Researcher: A binder has to pay for stripping water from a surface that mixes charged and greasy side chains. How does a nanobody manage that on the land plant 30S ribosomal protein S6?

The target sequence is MPLYDFVVMVKPAVDRRGLVELMKRLGERVYSRNGVVTNIKSFGRVNLAYGIRKRDGRFFEGQMMQMSIMVPPAFPQELNFLNKDERLLRWMLIKNRGNNWSKVGKET

The starting nanobody is EVKLVESGGGLVQPGGSLRLSCAASGSISGFILMGWYRQTPGKQRDLVADIIGDRDARYGDSVKGRFTISRDNTKNTVYLQMNSLKPEDTAVYYCYGDTLRGGGYWGQGTQVTVSS

In silico complex, binder last:
């Protein structure tokens, strides 16, 4: 089962509760597709050198989160809903070649 | 299920320090956020500090610069280092954790009393 790093950049105006809710929504999609979340990292607020243009303006700052996931190969097709989420500046899914697995099942 | 257990509370003189610990038990690998709230009688629980992941910390205005939250994912534990304590910091301190798949979980609280 492929391992990905799921990276999201969230608008700076999104408060902490909204950020947590977004991450829960992403996690629900992973688990509903028989995946697991193996790690969560937050990089806090980060500066964007070139800015990201959205309908409501150009953003030179964002809140960067990473979720390490193991999901079926078809999972990337499930991510279209992110293109409609106005809280997101950018997202990407980076395939990992199985290195540095952090597992729910490895904790026993 | 997930349980949160606080320790480290007690009586301390003004200007002193305490370190609170909150250990999570059960099968947990998915806390998005862990943190601390405090409550005095007759008031709502107020945010003291929280942390997303292992480094993204936020503090209440009254504790900035005096308290430090940290998280040790290898021990499923969150800590609150409380320095320069004041009588106004007297409260019951509650650990809080918000998991990816469940709801939020609260500890039972630990009393911190700052008095000479």
């Amino acid at each position: 089962m492929p391992l990905y790093d799921f990276v999201v950049m969230v608008k700076p105006a999104v408060d902490r509760r909204g950020l947590v809710e977004l991450m829960k929504r992403l996690g629900e999609r992973v688990y509903s597709r028989n995946g697991v979340v193996t790690n969560i990292k937050s990089f806090g607020r980060v500066n964007l050198a070139y800015g990201i243009r959205k309908r409501d303006g150009r953003f030179f700052e964002g809140q960067m989160m990473q979720m390490s996931i193991m999901v079926p190969p078809a999972f990337p097709q499930e991510l279209n809903f992110l293109n409609k989420d106005e809280r997101l500046l950018r997202w990407m899914l980076i395939k990992n070649r199985g290195n540095n697995w952090s597992k729910v099942g490895k904790e026993t | 299920e997930v349980k949160l257990v606080e320790s480290g509370g007690g009586l301390v003189q003004p200007g002193g320090s305490l370190r609170l610990s909150c250990a999570a038990s059960g099968s947990i690998s998915g806390f998005i956020l862990m943190g601390w709230y405090r409550q005095t009688p007759g008031k709502q629980r107020d945010l003291v500090a929280d942390i997303i992941g292992d480094r993204d910390a936020r503090y209440g205005d009254s504790v900035k610069g005096r308290f430090t939250i940290s998280r040790d994912n290898t021990k499923n534990t969150v800590y609150l280092q409380m320095n320069s304590l004041k009588p106004e910091d007297t409260a019951v301190y509650y650990c809080y954790g918000d998991t990816l798949r469940g709801g939020g979980y609260w500890g039972q609280g630990t009393q911190v009393t700052v008095s000479s």

Modeller: Every structure and effect here comes from prediction, and none is confirmed by experiment. Numbering runs sequentially along each chain, not by an antibody scheme. Swaps are always in the binder, and each candidate is compared with the template, the best design so far.

Researcher: Which direction does affinity move with p.Asp56Trp, in CDR2?

Modeller: Downward, by prediction. Asp56 forms a salt bridge with target Arg16 and a hydrogen bond with target Ser42. Tryptophan gives up both, keeping the backbone hydrogen bond to Arg16. Its new packing against target Leu19 and Gln63 apparently cannot compensate.

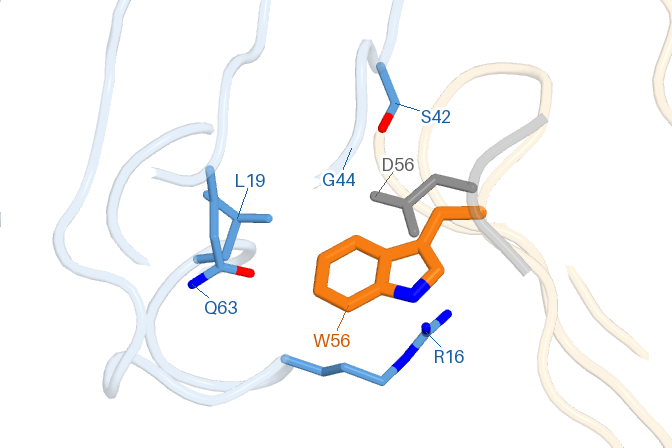
The p.Asp56Trp swap near target Arg16, Leu19, Ser42 and Gln63, with the old side chain gray, the new one orange and target residues blue. In every panel, a dashed line is a polar contact in that particular model; the text counts only contacts that most of the models share.

Researcher: Is binding preserved with p.Ile32Leu, in CDR1?

Modeller: Essentially preserved, in the model. Both isomers rest against target Val20 and Met23, and leucine trades Lys24 for Ile40, seemingly an even exchange. Ile32 stays.

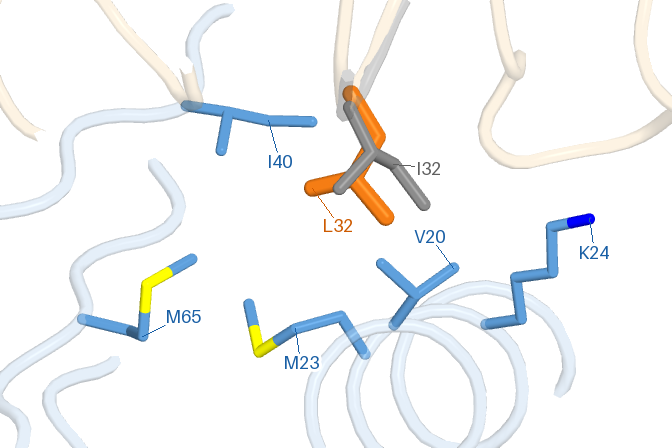
The p.Ile32Leu swap beside target Val20, Met23, Lys24 and Ile40.

Researcher: Would p.Asp56Thr make binding worse or better?

Modeller: Worse, as predicted. Threonine keeps the hydrogen bonds to target Ser42 and Arg16 but cannot form the salt bridge, which suggests the charge matters.

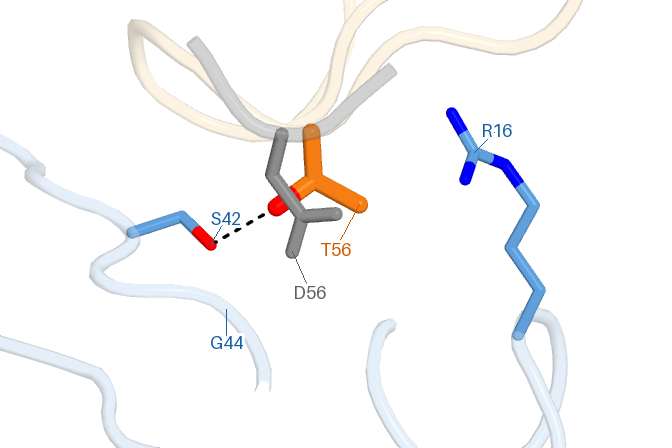
The p.Asp56Thr swap near target Arg16 and Ser42.

Researcher: Where does affinity go with p.Thr99His and p.Leu100Asp together, in CDR3?

Modeller: Predicted affinity falls sharply, and the model cannot place the binder reliably. Thr99 only grazes target Lys24, while Leu100 lies against target Gly27 and Val37. Burying a carboxylate there could be costly, but the swaps' effects cannot be separated.

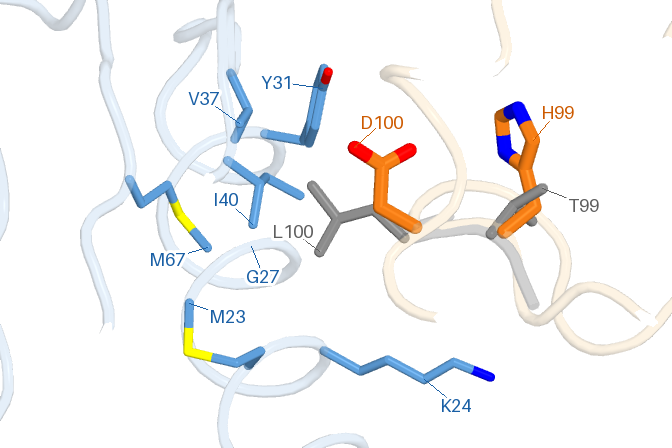
The p.Thr99His and p.Leu100Asp swaps laid onto the template's pose, near target Lys24, Gly27 and Val37.

Researcher: Does binding hold up with p.Gly30Trp, in CDR1?

Modeller: It holds and is predicted to improve. Glycine has no lasting contact, whereas tryptophan lies along the target strand from Val37 to Ile40 and hydrogen-bonds to the Thr38 backbone. Binder Asp54 also gains a backbone hydrogen bond with target Ile40. Covering that strand probably explains the gain, and this becomes the template.

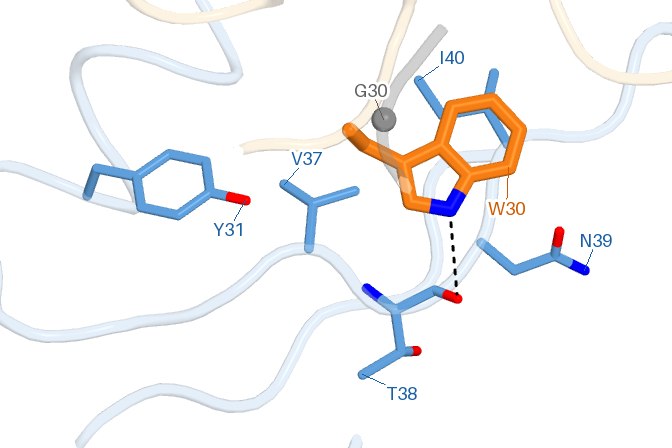
The p.Gly30Trp swap beside target Val37, Thr38, Asn39 and Ile40.

Researcher: Would p.Asp50Trp, in CDR2, hurt or help?

Modeller: It hurts predicted binding badly, leaving no trustworthy pose. Asp50 also forms a salt bridge with target Arg16. Losing that charge, adding so much bulk, or both could be responsible.

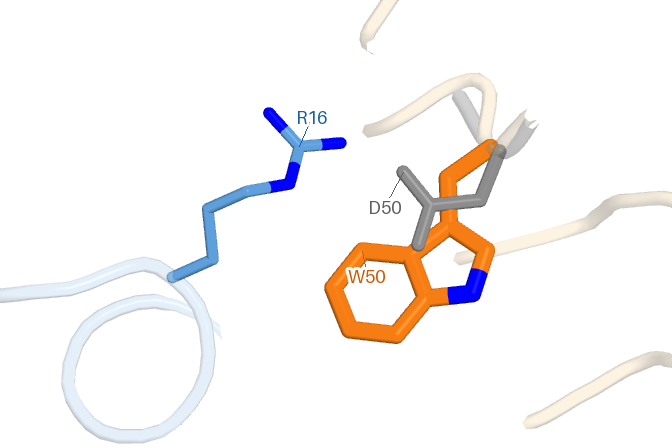
The p.Asp50Trp swap laid onto the template's pose, near target Arg16.

Researcher: Which way does p.Ala57Ile, in the same loop, move affinity?

Modeller: Computed affinity stays about level. Either side chain only brushes target Arg16, so the extra carbon seems to find little to cover. Binder Asp54 loses its backbone bond to target Ile40 without evident cost. Ala57 stays.

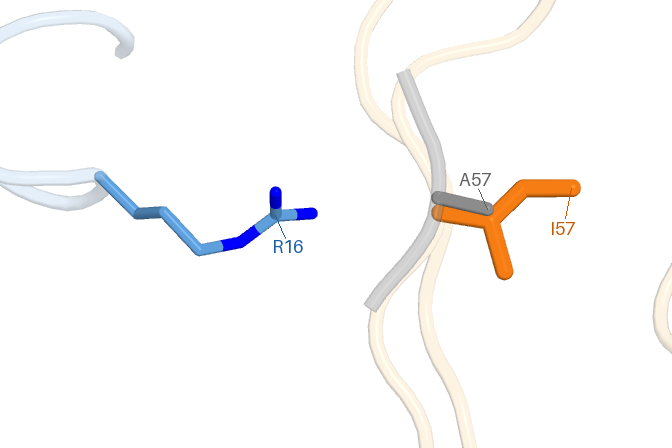
The p.Ala57Ile swap near target Arg16.

Researcher: Is binding preserved with p.Ile28Thr in CDR1 plus p.Arg101Leu in CDR3?

Modeller: Preserved and improved, the model says, so both enter the template. Ile28 has no stable contact, and threonine just reaches target Tyr31. Leu101 keeps arginine's packing on Tyr31 and adds target Glu28. Some contacts elsewhere disappear, including binder Ile32 with target Lys24, and neither swap can claim the gain alone.

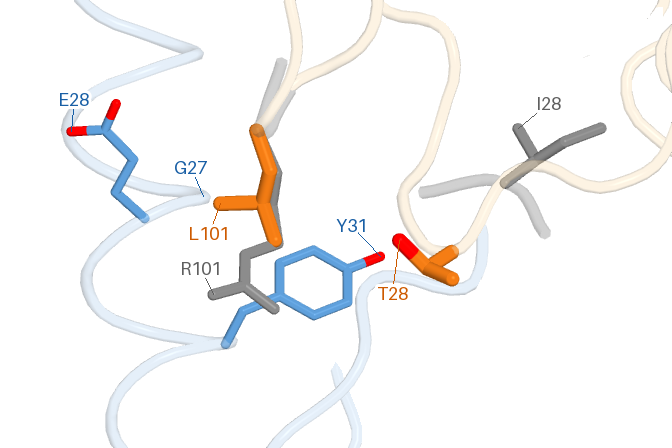
The p.Ile28Thr and p.Arg101Leu swaps near target Glu28 and Tyr31.

Researcher: Would p.Ile32Met bind worse or better?

Modeller: Far worse, in prediction. Methionine touches the same target residues, Val20, Met23 and Ile40. Binder Trp30 loses a backbone hydrogen bond to target Tyr31, and binder Leu100 loses target Met23. The contacts hardly explain so large a drop, though a branched side chain may brace the loops better.

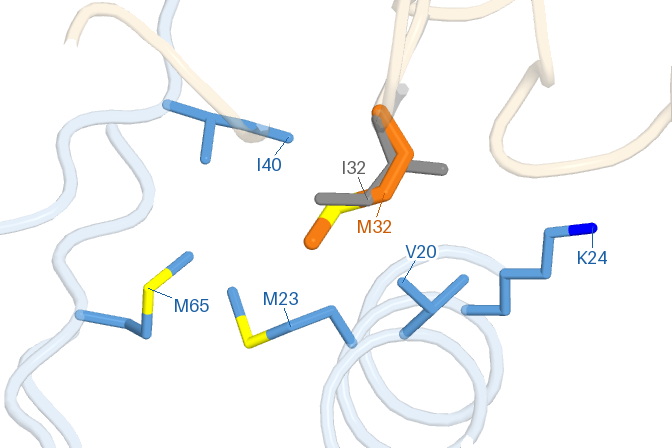
The p.Ile32Met swap beside target Val20, Met23 and Ile40.

Researcher: How does affinity shift with p.Asp98Glu, in CDR3?

Modeller: Upward, as computed, making this the template. Aspartate pairs with target Lys24, while glutamate, one methylene longer, bridges both Lys24 and Arg17. That reach appears to outweigh its closeness to the negative target Glu21. Binder Ile32 also regains target Lys24, and binder Asp54 its backbone bond to target Ile40.

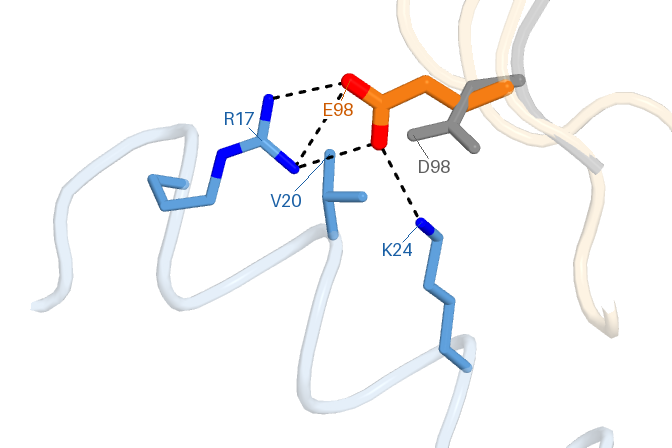
The p.Asp98Glu swap near target Arg17 and Lys24.

Researcher: Is binding maintained with p.Leu101Tyr?

Modeller: No, it is predicted to weaken. Tyrosine meets target Glu28 and Tyr31 just as leucine does, and binder Leu100 even gains target Met67. The contacts leave the decline unexplained.

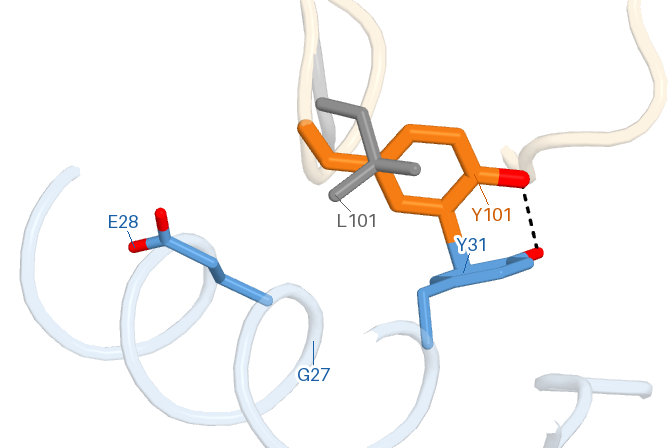
The p.Leu101Tyr swap beside target Glu28 and Tyr31.

Researcher: Would p.Asp56Gly be worse or better?

Modeller: Worse, by the model. The backbone still hydrogen-bonds to target Arg16, but the salt bridge is gone. Large, polar and minimal replacements all fall short, pointing to the missing carboxylate.

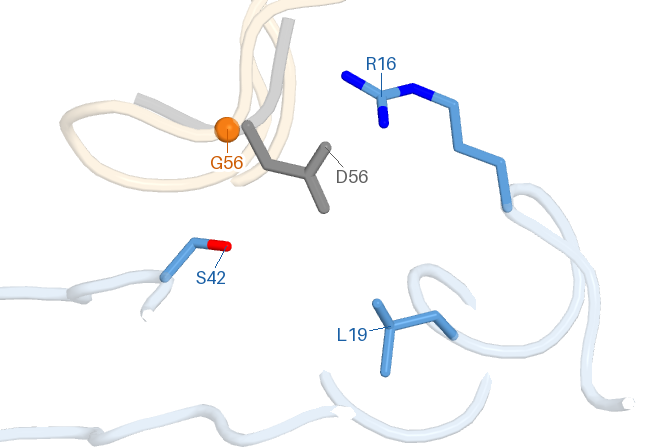
The p.Asp56Gly swap near target Arg16, Leu19 and Ser42.

Researcher: Which direction does affinity take with p.Leu101Arg, restoring the original residue?

Modeller: Predicted affinity stays roughly put, and Leu101 remains. Arginine keeps the contact with target Tyr31 and replaces packing on Glu28 with a salt bridge. The earlier paired gain may therefore owe something to binder Thr28, although the template has changed since.

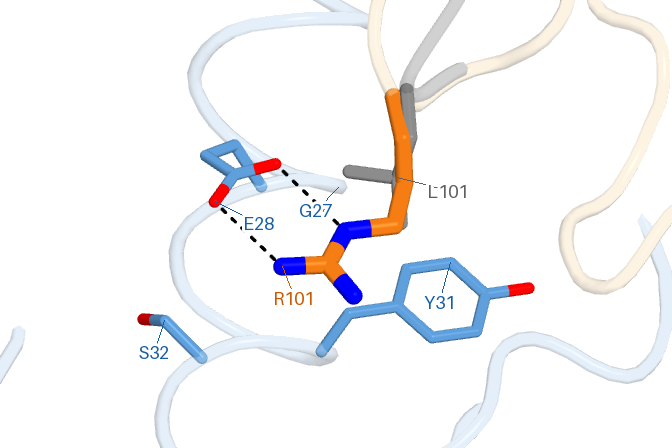
The p.Leu101Arg swap beside target Glu28 and Tyr31.

Researcher: Does binding survive p.Arg58Phe, in CDR2?

Modeller: Yes, it is essentially unchanged in the model. Arg58 packs against target Arg16 despite their like charges. Phenylalanine keeps the packing and removes the repulsion, which the nearby binder aspartates may already offset. Arg58 stays.

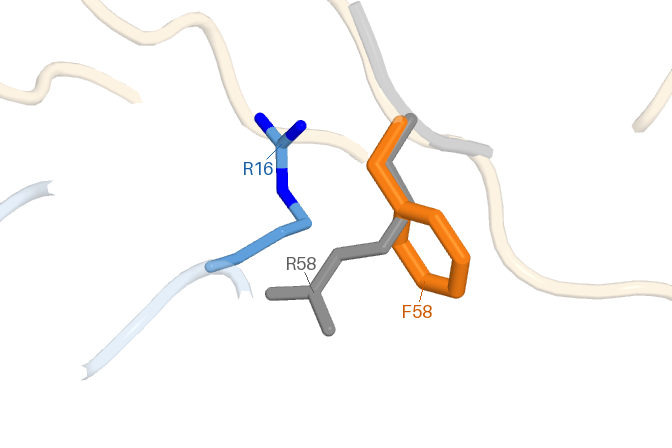
The p.Arg58Phe swap beside target Arg16.

Researcher: Would p.Trp30Arg with p.Asp54Gln, in CDR1 and CDR2, be worse or better?

Modeller: Worse, as modelled. Arg30 keeps the hydrogen bond to the target Thr38 backbone but loses tryptophan's packing on Val37 and Ile40. Asp54 engages the target strand from Ile40 to Ser42, while glutamine makes no persistent contact. Either loss could loosen the hold on this strand.

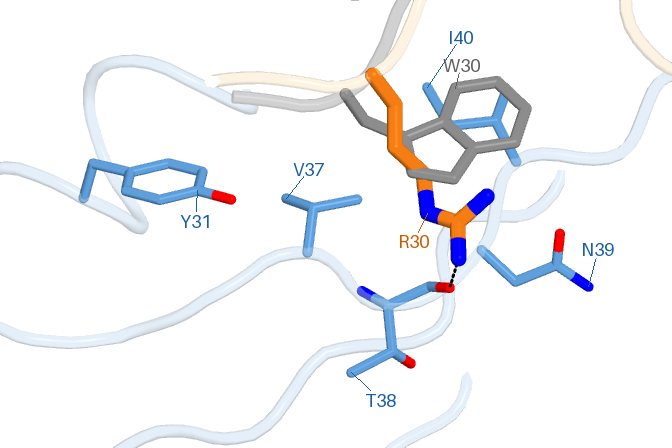
The p.Trp30Arg swap beside target Val37, Thr38, Asn39 and Ile40.

Researcher: Where does affinity move with p.Asp56Leu plus p.Thr99Val?

Modeller: Downward, in prediction. Leu56 keeps the backbone bond to target Arg16 without the salt bridge, and Val99, like threonine, only skims target Lys24. Binder Trp30 also loses target Val37. The missing charge fits the other results at position 56, though valine could contribute.

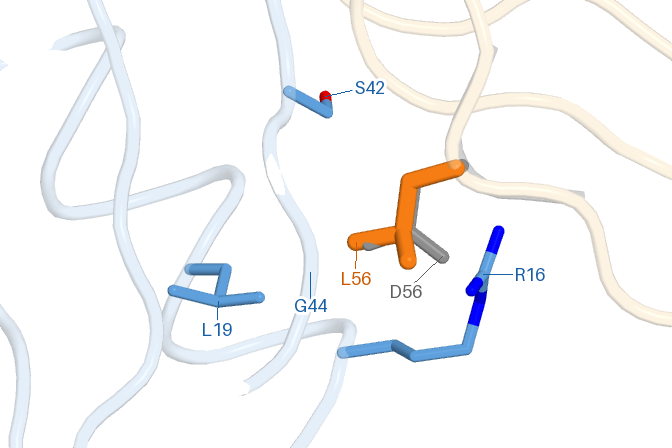
The p.Asp56Leu swap near target Arg16, Leu19 and Ser42.

Researcher: Which design comes out best overall?

Modeller: The one carrying p.Ile28Thr, p.Gly30Trp, p.Asp98Glu and p.Arg101Leu. It is predicted to bind far better than the start, with a confidently modelled interface.

Its sequence is EVKLVESGGGLVQPGGSLRLSCAASGSTSWFILMGWYRQTPGKQRDLVADIIGDRDARYGDSVKGRFTISRDNTKNTVYLQMNSLKPEDTAVYYCYGETLLGGGYWGQGTQVTVSS

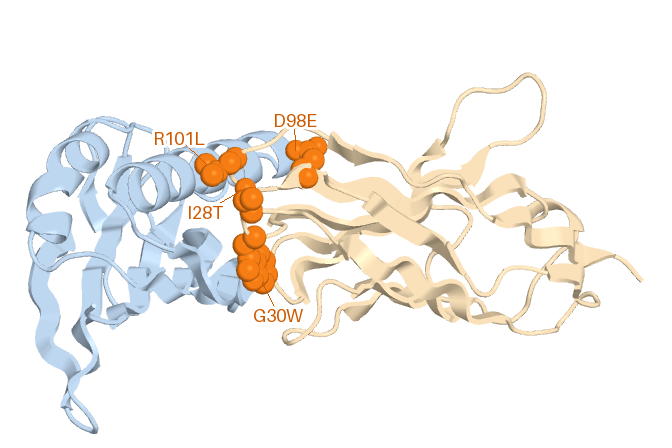
The final complex, with the target pale blue, the binder pale orange and side chains that differ from the start as orange spheres.

Researcher: So what does this target want from a binder?

Modeller: The predictions favor carboxylates facing its basic helix: binder Asp50 and Asp56 for target Arg16, and the longer Glu98 for target Arg17 and Lys24. Along the target strand, they favor tryptophan at binder position 30, with Asp54 making backbone hydrogen bonds nearby. Branched hydrophobic residues, binder Ile32 and Leu100, cover the patch formed by target Val20, Met23, Val37 and Ile40. Binder position 101 takes leucine or arginine against target Glu28 and Tyr31, and positions 57 and 58 tolerate the swaps tried.

The predictions argue against uncharged replacements at binder position 56, tryptophan at 50, methionine at 32 and tyrosine at 101. Aspartate at 100, arginine at 30 and glutamine at 54 also look risky, though each appears only alongside another swap.